Substitutions in a minibinder against a DUF1652 domain-containing protein

The starting design is a helical minibinder of 91 residues that lays its second helix against a DUF1652 domain-containing protein, with its first and fourth helices touching at the edges.

Target sequence: MLSTLELRDIIEKSFLPVRCRCTLAADQSLTVQLFNRGSPHYDLQVTGIRPEQLDSNRAIASLVSRMRCDLLDRQVVVPLRDAS

Starting design: SPLERAIEEDFRQLDEMMRVALEQRRQQQQQQPQPPLVTKEDIALGIQIIAFILKQEQRGLSDEYSLRRIEQNPLAEENRKAIEFARRELQ

Here is the predicted structure of the unmutated complex.
Amino acid sequence: MLSTLELRDIIEKSFLPVRCRCTLAADQSLTVQLFNRGSPHYDLQVTGIRPEQLDSNRAIASLVSRMRCDLLDRQVVVPLRDAS
Amino acid sequence: SPLERAIEEDFRQLDEMMRVALEQRRQQQQQQPQPPLVTKEDIALGIQIIAFILKQEQRGLSDEYSLRRIEQNPLAEENRKAIEFARRELQ
């Protein structure tokens, strides 16, 4: 069983090379911030993550996959073209 | 093809993921005289591998094909524990 400190550390490491900060809020939820391109400002933030919902490695991996995809969507403007 | 290029780009980015994980494990070993058999860096890379494979499933690749490609990576042996971690979780 992972402690909250260990869980936060695993989450942060799981986004590398994208820099990630995972912090514990006062309500015991986690906030995950992703920073891209070396910016001191986050590009994506998810708040209100309940640690008890990250109770399996697959749950953590699903969070990582979703956030990586969301980050890419924010950084890529898909050009308007015919229906190709 | 665009799909094939996207898949190959993801596997190229896998090289960077494996390299960064190895560097982090080496840094942690410098700070710990008796490292555990499975490090947090191994677990984190395993989770990244699972996340990577979940993405490839959406593109129609089987987990076994993706794992085989990952195991062909030059750093696969150095990251064996993370790869086996991911394989076990996907069964």
């Amino acid at each position: 069983m992972l402690s909250t400190l260990e869980l936060r550390d695993i989450i942060e490491k799981s986004f590398l090379p994208v820099r990630c900060r995972c912090t514990l809020a006062a309500d015991q939820s986690l906030t995950v911030q992703l920073f891209n391109r070396g910016s001191p400002h986050y590009d994506l933030q998810v708040t209100g993550i309940r640690p008890e919902q990250l109770d399996s490695n697959r749950a953590i991996a699903s969070l990582v996959s979703r956030m990586r995809c969301d980050l890419l969507d924010r950084q890529v403007v898909v050009p308007l073209r015919d229906a190709s | 093809s665009p799909l094939e290029r996207a898949i190959e780009e993801d596997f190229r980015q896998l090289d960077e993921m494996m390299r960064v994980a190895l560097e982090q494990r080496r840094q942690q070993q410098q700070q710990q005289p008796q490292p555990p058999l499975v490090t947090k860096e191994d677990i984190a890379l395993g989770i990244q591998i699972i996340a990577f494979i979940l993405k490839q499933e959406q593109r129609g690749l089987s987990d076994e094909y993706s794992l085989r490609r990952i195991e062909q990576n030059p750093l696969a042996e150095e990251n064996r524990k993370a790869i086996e971690f991911a394989r076990r979780e996907l069964q």

On helix 2, the binder's K40 and E41 form salt bridges with target D9 and K13, while I43 and A44 rest against target I10 and K13. Binder Q48 hydrogen-bonds to the target's K13 backbone and to R68. Farther along, binder I47, I50 and A51 gather around target A61. From helix 1, V20 and Q24 reach L16 in a target loop, and from helix 4, F85 and E89 meet target N57. All structures and outcomes here are computed predictions, assessed at the interface, rather than measurements.

The starting design is the initial running best, and the first variant applies K40V+A51M. Binder K40 pairs with target D9, and A51 nestles against target A61, V64 and S65. The variant scores far below the start. No reliable bound arrangement emerges, so its contacts are unknown. Methionine may be too large for the space alanine fills, though the two substitutions are not separated.

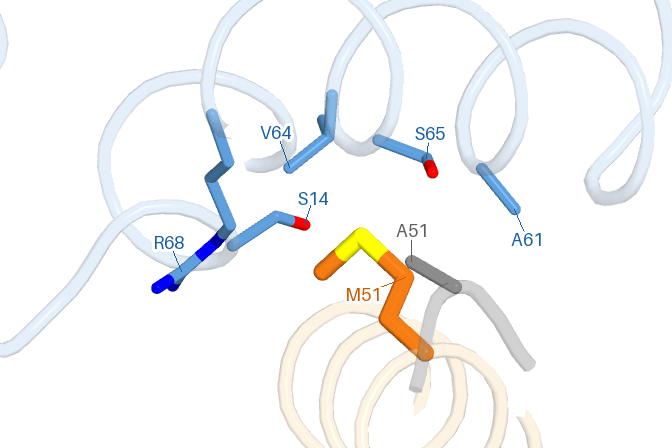
A51M near target S14, A61, V64, S65 and R68, with the old side chain gray, the new one orange and target residues blue. The close-ups each come from a single predicted structure, whose polar contacts are dashed; the text counts only contacts that most of the models share.

M17G removes a helix 1 side chain that has no consistent contact with the target. It comes out behind in the prediction. The glycine grazes target P17, and binder Q48 moves its backbone hydrogen bond from target K13 to L16. Glycine makes a backbone more flexible, so a less stable helix is a plausible cause.

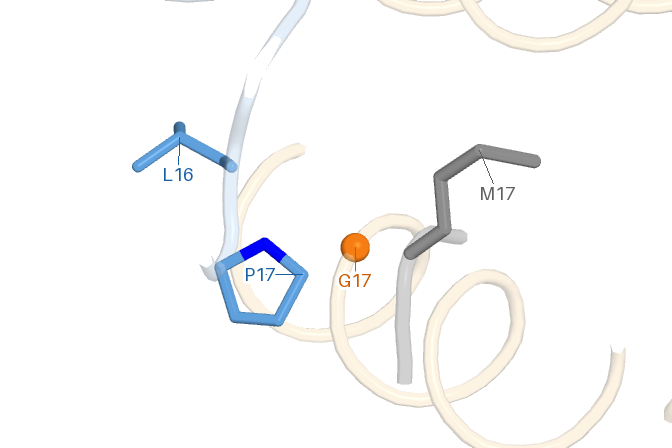
M17G beside target L16 and P17.

K40T+Q48M replaces the lysine paired with target D9 and the glutamine that touches target K13, S14 and R68. Predicted binding is about unchanged, and the start remains the running best. Threonine hydrogen-bonds to target D9 and K13 and lies against D9 and I10, while methionine keeps only the S14 contact. Gains at one position may offset losses at the other.

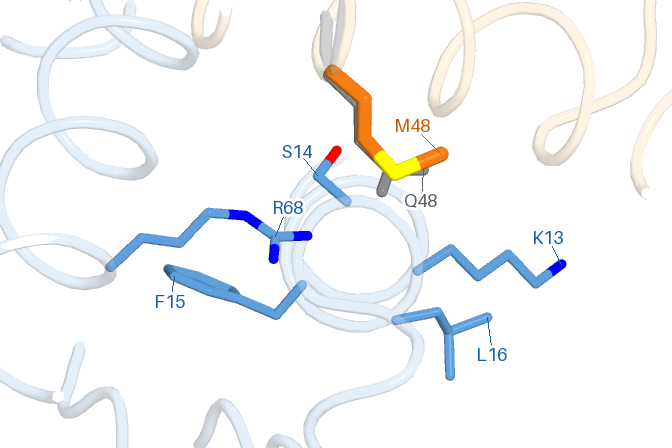
Q48M among target K13, S14, F15, L16 and R68.

A44Y puts a large ring in place of the alanine resting on target K13. This is predicted to impair binding. Tyrosine touches target I10 and K13 and hydrogen-bonds to D9, but binder K40 loses its salt bridge to that aspartate. The ring probably crowds its neighbor, a reminder that a new contact can cost an existing one.

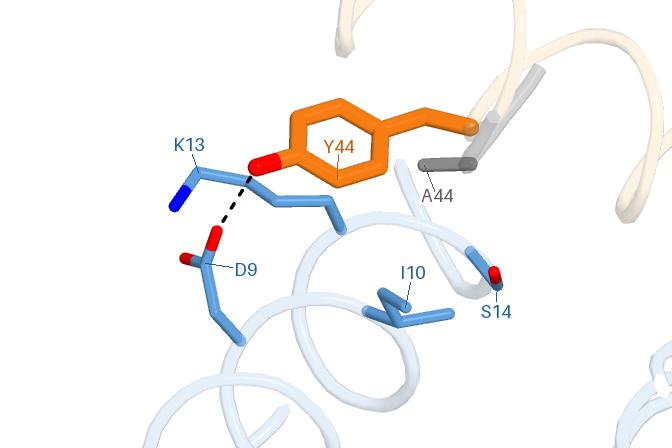
A44Y with target D9, I10, K13 and S14.

Q13E gives a negative charge to a binder helix 1 position that has no lasting target contact. The variant scores above the start and becomes the running best, so Q13E is carried forward. The glutamate has no steady partner either, and binder Q48 loses its bond to the target K13 backbone. The contacts do not explain the gain, although longer-range electrostatic attraction is possible.

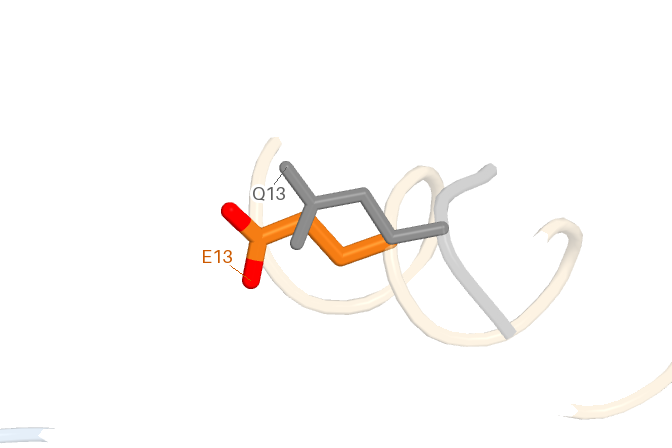
Q13E on the binder, with no target residue close enough to be drawn.

M17G is now made alongside E13, in a design where the methionine brushes target L16 and R68. It comes out far behind in the prediction. Glycine lightly touches target L16 and P17, binder E13 meets P17, and binder A44 and Q48 gain hydrogen bonds to target S14. However, binder Q24 leaves target L16, and Q48 releases target R68. A loosened helix 1 may be shifting this whole edge of the interface.

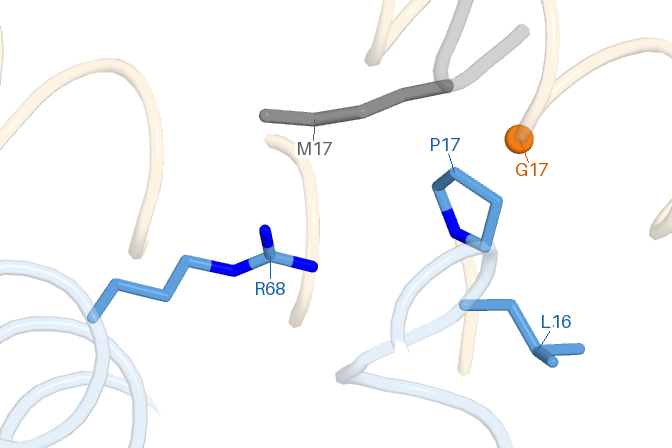
M17G near target L16, P17 and R68.

I47L+L54M changes two hydrophobic residues of helix 2, with I47 lying on target I60 and A61, and L54 on target A61 and S62. The pair scores level with the running best and is not kept. Binder L47 contacts target N57 and I60, methionine retains the partners of L54, and binder E89 gains contact with target R58. Similar size and chemistry probably preserve the fit.

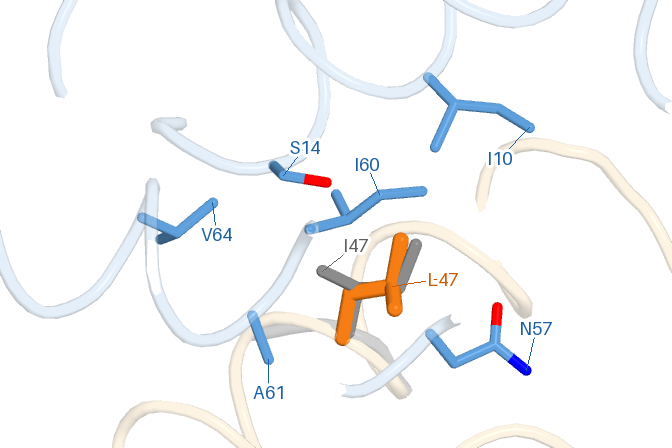
I47L surrounded by target I10, S14, N57, I60, A61 and V64.

E89L replaces the helix 4 glutamate that leans on target N57 and hydrogen-bonds to it. The substitution is predicted to impair binding severely, and the binder can no longer be placed with confidence. Leucine's side chain cannot form hydrogen bonds, which suggests that the polar contact helps locate this end of the binder.

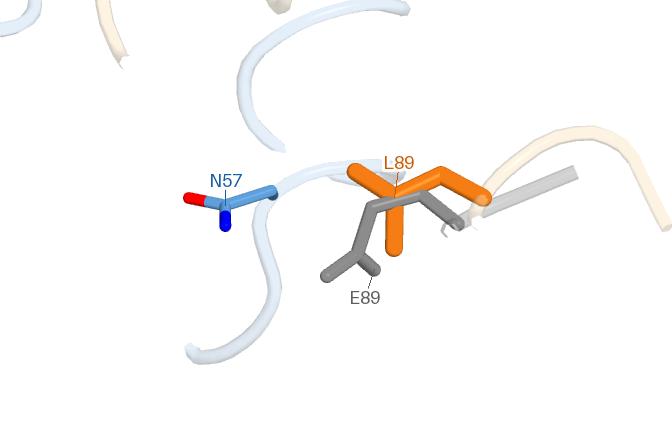
E89L next to target N57.

L54E introduces a charge where leucine touches target A61 and S62. The prediction is essentially a tie, and the running best stands. Glutamate forms a salt bridge with target R58, while binder Q24 loses target L16 and binder K55 loses target C69. The new charge pair appears only to compensate for the packing given up.

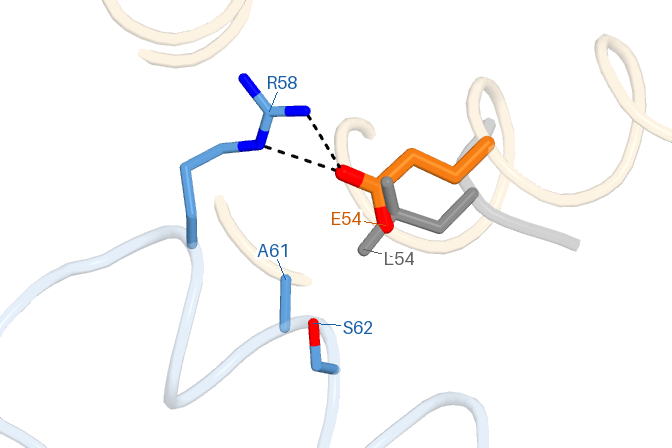
L54E with target R58, A61 and S62.

V20M+A51L enlarges both the valine on target L16 and the alanine against target A61, V64 and S65. This variant scores far below the running best, with no dependable model of the complex. The earlier variant containing A51M fares the same way, pointing to a tight space between the helices, although each carries a second substitution.

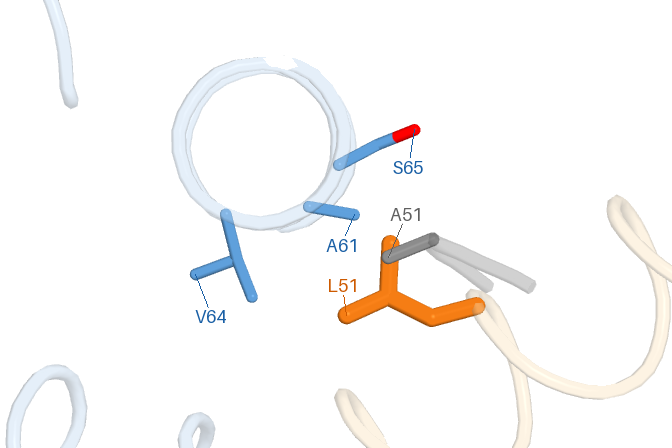
A51L facing target A61, V64 and S65.

M17G+L54E combines two earlier substitutions, removing the methionine near target L16 and R68 and the leucine on target A61 and S62. The combination comes out far behind in the prediction. Glutamate again pairs with target R58, and the earlier M17G pattern returns: hydrogen bonds to target S14 appear, while binder Q24 and Q48 lose target L16 and R68. Since M17G alone is similarly costly and L54E alone is neutral, glycine is the likely cause.

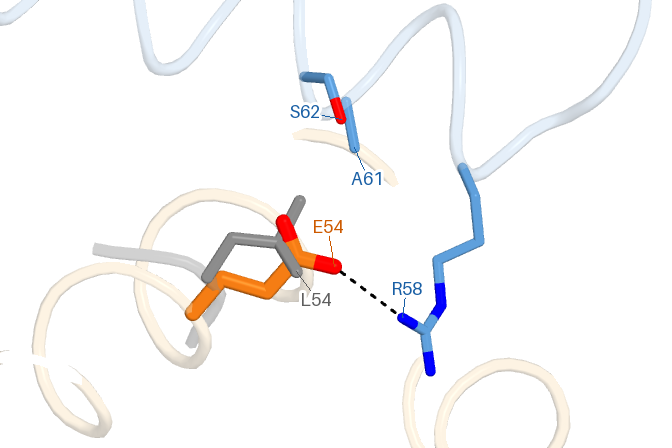
L54E, from the paired substitution, beside target R58, A61 and S62.

I47V trims one carbon from the isoleucine lying on target I60 and A61. The result scores far below the running best. Valine still reaches both residues and also target N57, but the hydrogen bonds from binder Q48 to target R68 and from binder E89 to target N57 disappear. A shorter central side chain may change how the binder seats, disturbing contacts on either side.

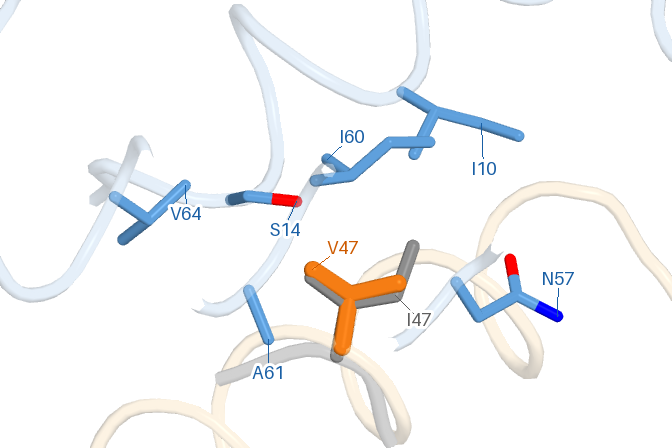
I47V among target I10, S14, N57, I60, A61 and V64.

A44G+E57N alters the binder alanine on target K13 and a binder glutamate that just reaches target R58. Together they are predicted to impair binding. Glycine only skims target K13 and S14, and the new asparagine finds no regular partner. Binder Q48 regains its bond to the target K13 backbone, but V20 leaves target L16. Lost packing and helix stability at position 44 could be responsible, though E57N may contribute.

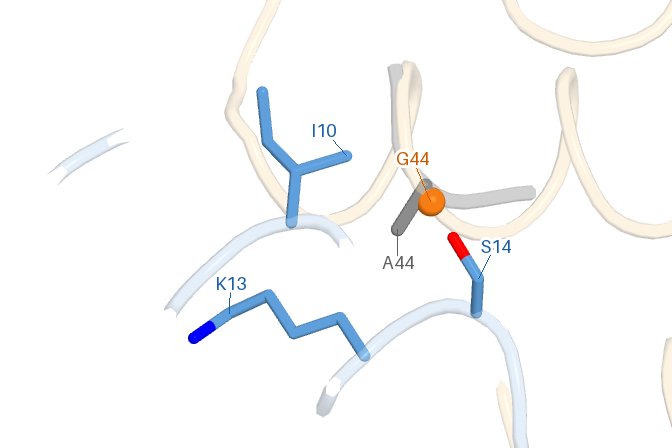
A44G near target I10, K13 and S14.

K40F+E89L exchanges two charged residues for hydrophobic ones, at the salt bridge to target D9 and the hydrogen bond to target N57. In the prediction it comes out far behind, and no convincing placement is found. E89L does this by itself, so little can be learned about phenylalanine at position 40.

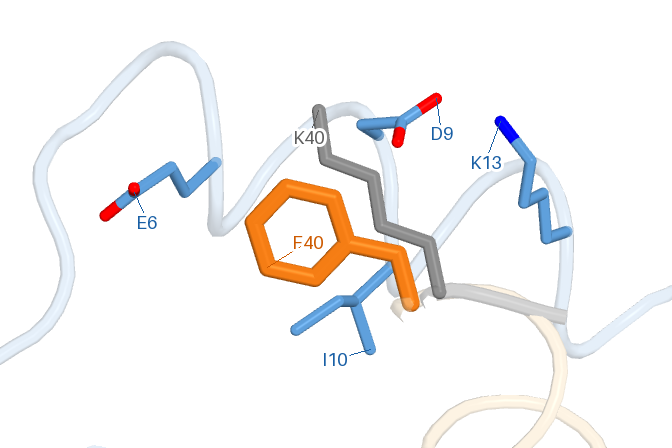
K40F with target E6, D9, I10 and K13.

K40Q+E57Y replaces the lysine paired with target D9 and the glutamate at the fringe of target R58. It scores below the running best. Glutamine hydrogen-bonds to target D9 and touches E6, while tyrosine makes no sustained contact. Binder V20 and Q24 both leave target L16, and binder E41 no longer lies against target K13. That lost packing may explain the decline, but it cannot be assigned to either substitution.

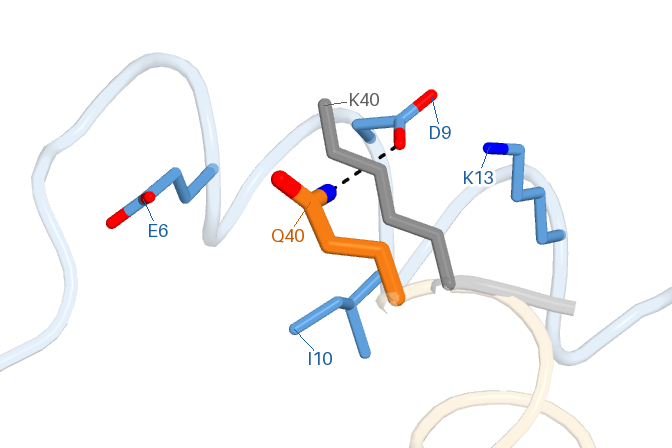
K40Q with target E6, D9, I10 and K13.

E89V puts a short, branched side chain in place of the glutamate that touches and hydrogen-bonds to target N57. The variant scores far below the running best, and its position on the target is too uncertain for contacts to be read. Valine and leucine differ in size yet give the same result here, so the shared cause is probably the loss of glutamate's charged, hydrogen-bonding tip.

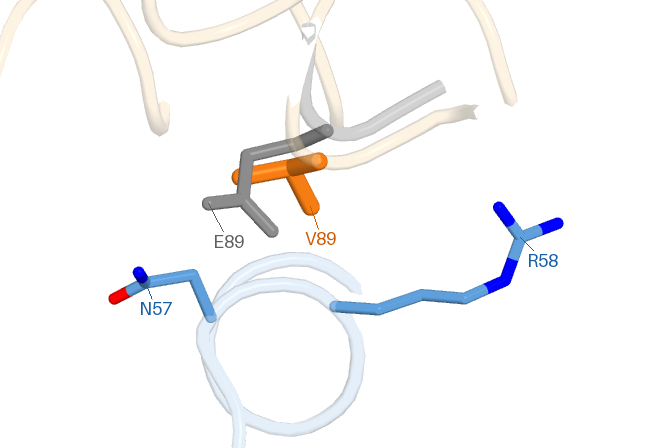
E89V near target N57 and R58.

E41G removes the glutamate side chain that lies along target K13. This variant comes out behind in the prediction. Glycine hardly reaches the lysine, and other contacts are unchanged. The cost is probably local, with less of target K13 covered and a more flexible helix 2.

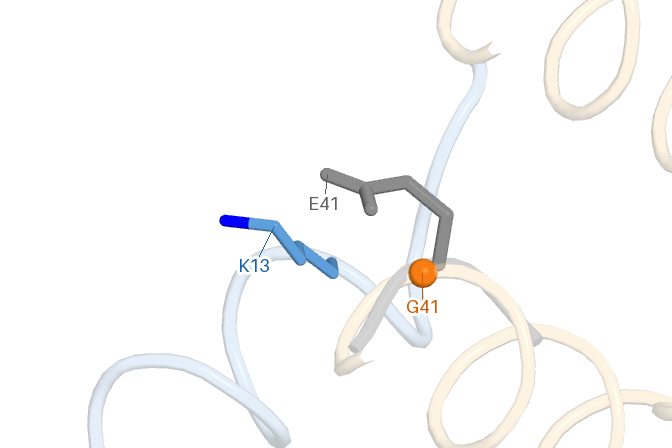
E41G beside target K13.

K40I+E41Y replaces the adjacent charged residues that contact target D9 and K13. The pair is predicted to improve binding greatly and joins Q13E in the new running best. Isoleucine settles against target I10 and K13, and tyrosine spans target K13 and L16. Binder Q48 trades its bond to target R68 for one to the S14 backbone, while binder Q24 and L54 lose target L16 and A61, respectively. Lysine has a long hydrocarbon stem, so target K13 can form a nonpolar patch with I10 and L16. Covering that patch is plausibly worth more than an exposed salt bridge, though neither substitution is tested alone.

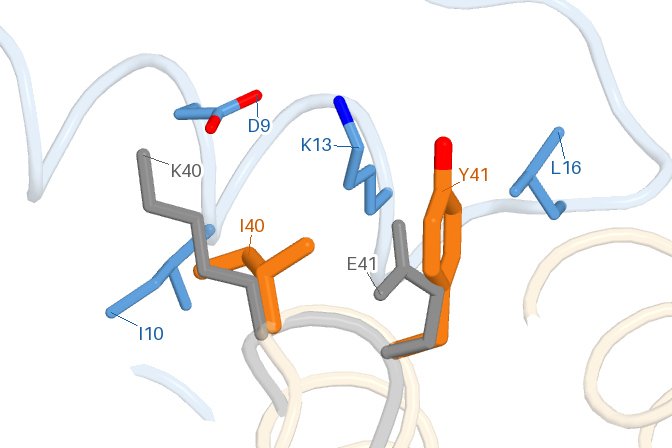
K40I+E41Y against target D9, I10, K13 and L16.

M17L changes the binder methionine, which in this running best rests on target R68. Predicted binding hardly moves, and methionine is retained. Leucine makes glancing contact with target L16, P17 and R68, and binder Q48 returns to R68 at the expense of its bonds to the target S14 and L16 backbones. Unlike glycine, leucine favors a helix and supplies similar bulk, which may be what this position needs.

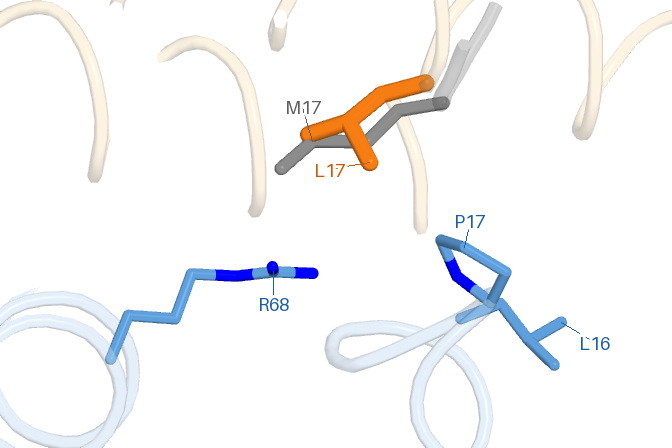
M17L near target L16, P17 and R68.

The best design overall is Q13E+K40I+E41Y, which scores far above the start and has a confidently predicted interface.

Final design: SPLERAIEEDFRELDEMMRVALEQRRQQQQQQPQPPLVTIYDIALGIQIIAFILKQEQRGLSDEYSLRRIEQNPLAEENRKAIEFARRELQ

In this complex, binder E13 forms a salt bridge with target R68, a contact absent when Q13E is first introduced. Binder M17 also touches R68, and V20 lies on target P17.

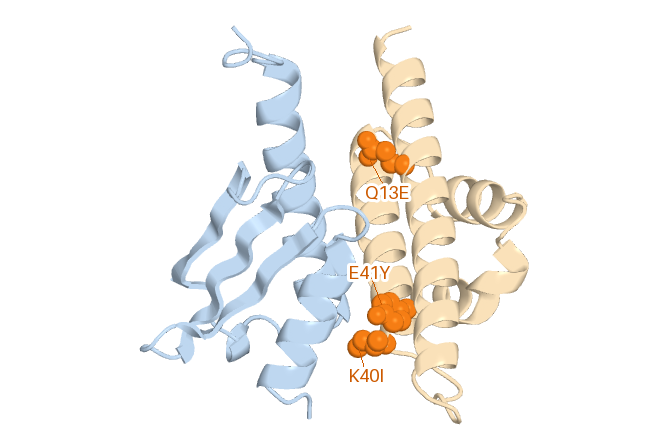
The final complex, with the target pale blue, the binder pale orange and the side chains from Q13E+K40I+E41Y as orange spheres.

The predictions favor a binder whose second helix carries the interface through closely fitted, mostly nonpolar side chains. Isoleucine at binder position 40 together with tyrosine at 41 covers target I10, K13 and L16. Alanine suits position 44, where variants with either a larger or a smaller residue score lower. Around target I60 and A61, position 47 appears to need the bulk of isoleucine or leucine, while position 51 seems best kept as small as alanine. Position 54 is more permissive, accepting either hydrophobic packing or a salt bridge.

At the edges, the predictions favor glutamate at binder position 13 near target R68, a helix-forming methionine or leucine at 17, and glutamate at 89 to hydrogen-bond with target N57. They argue against glycine at the helical positions tested, valine at 47, bulky residues at 44 and probably 51, and hydrophobic replacements at 89.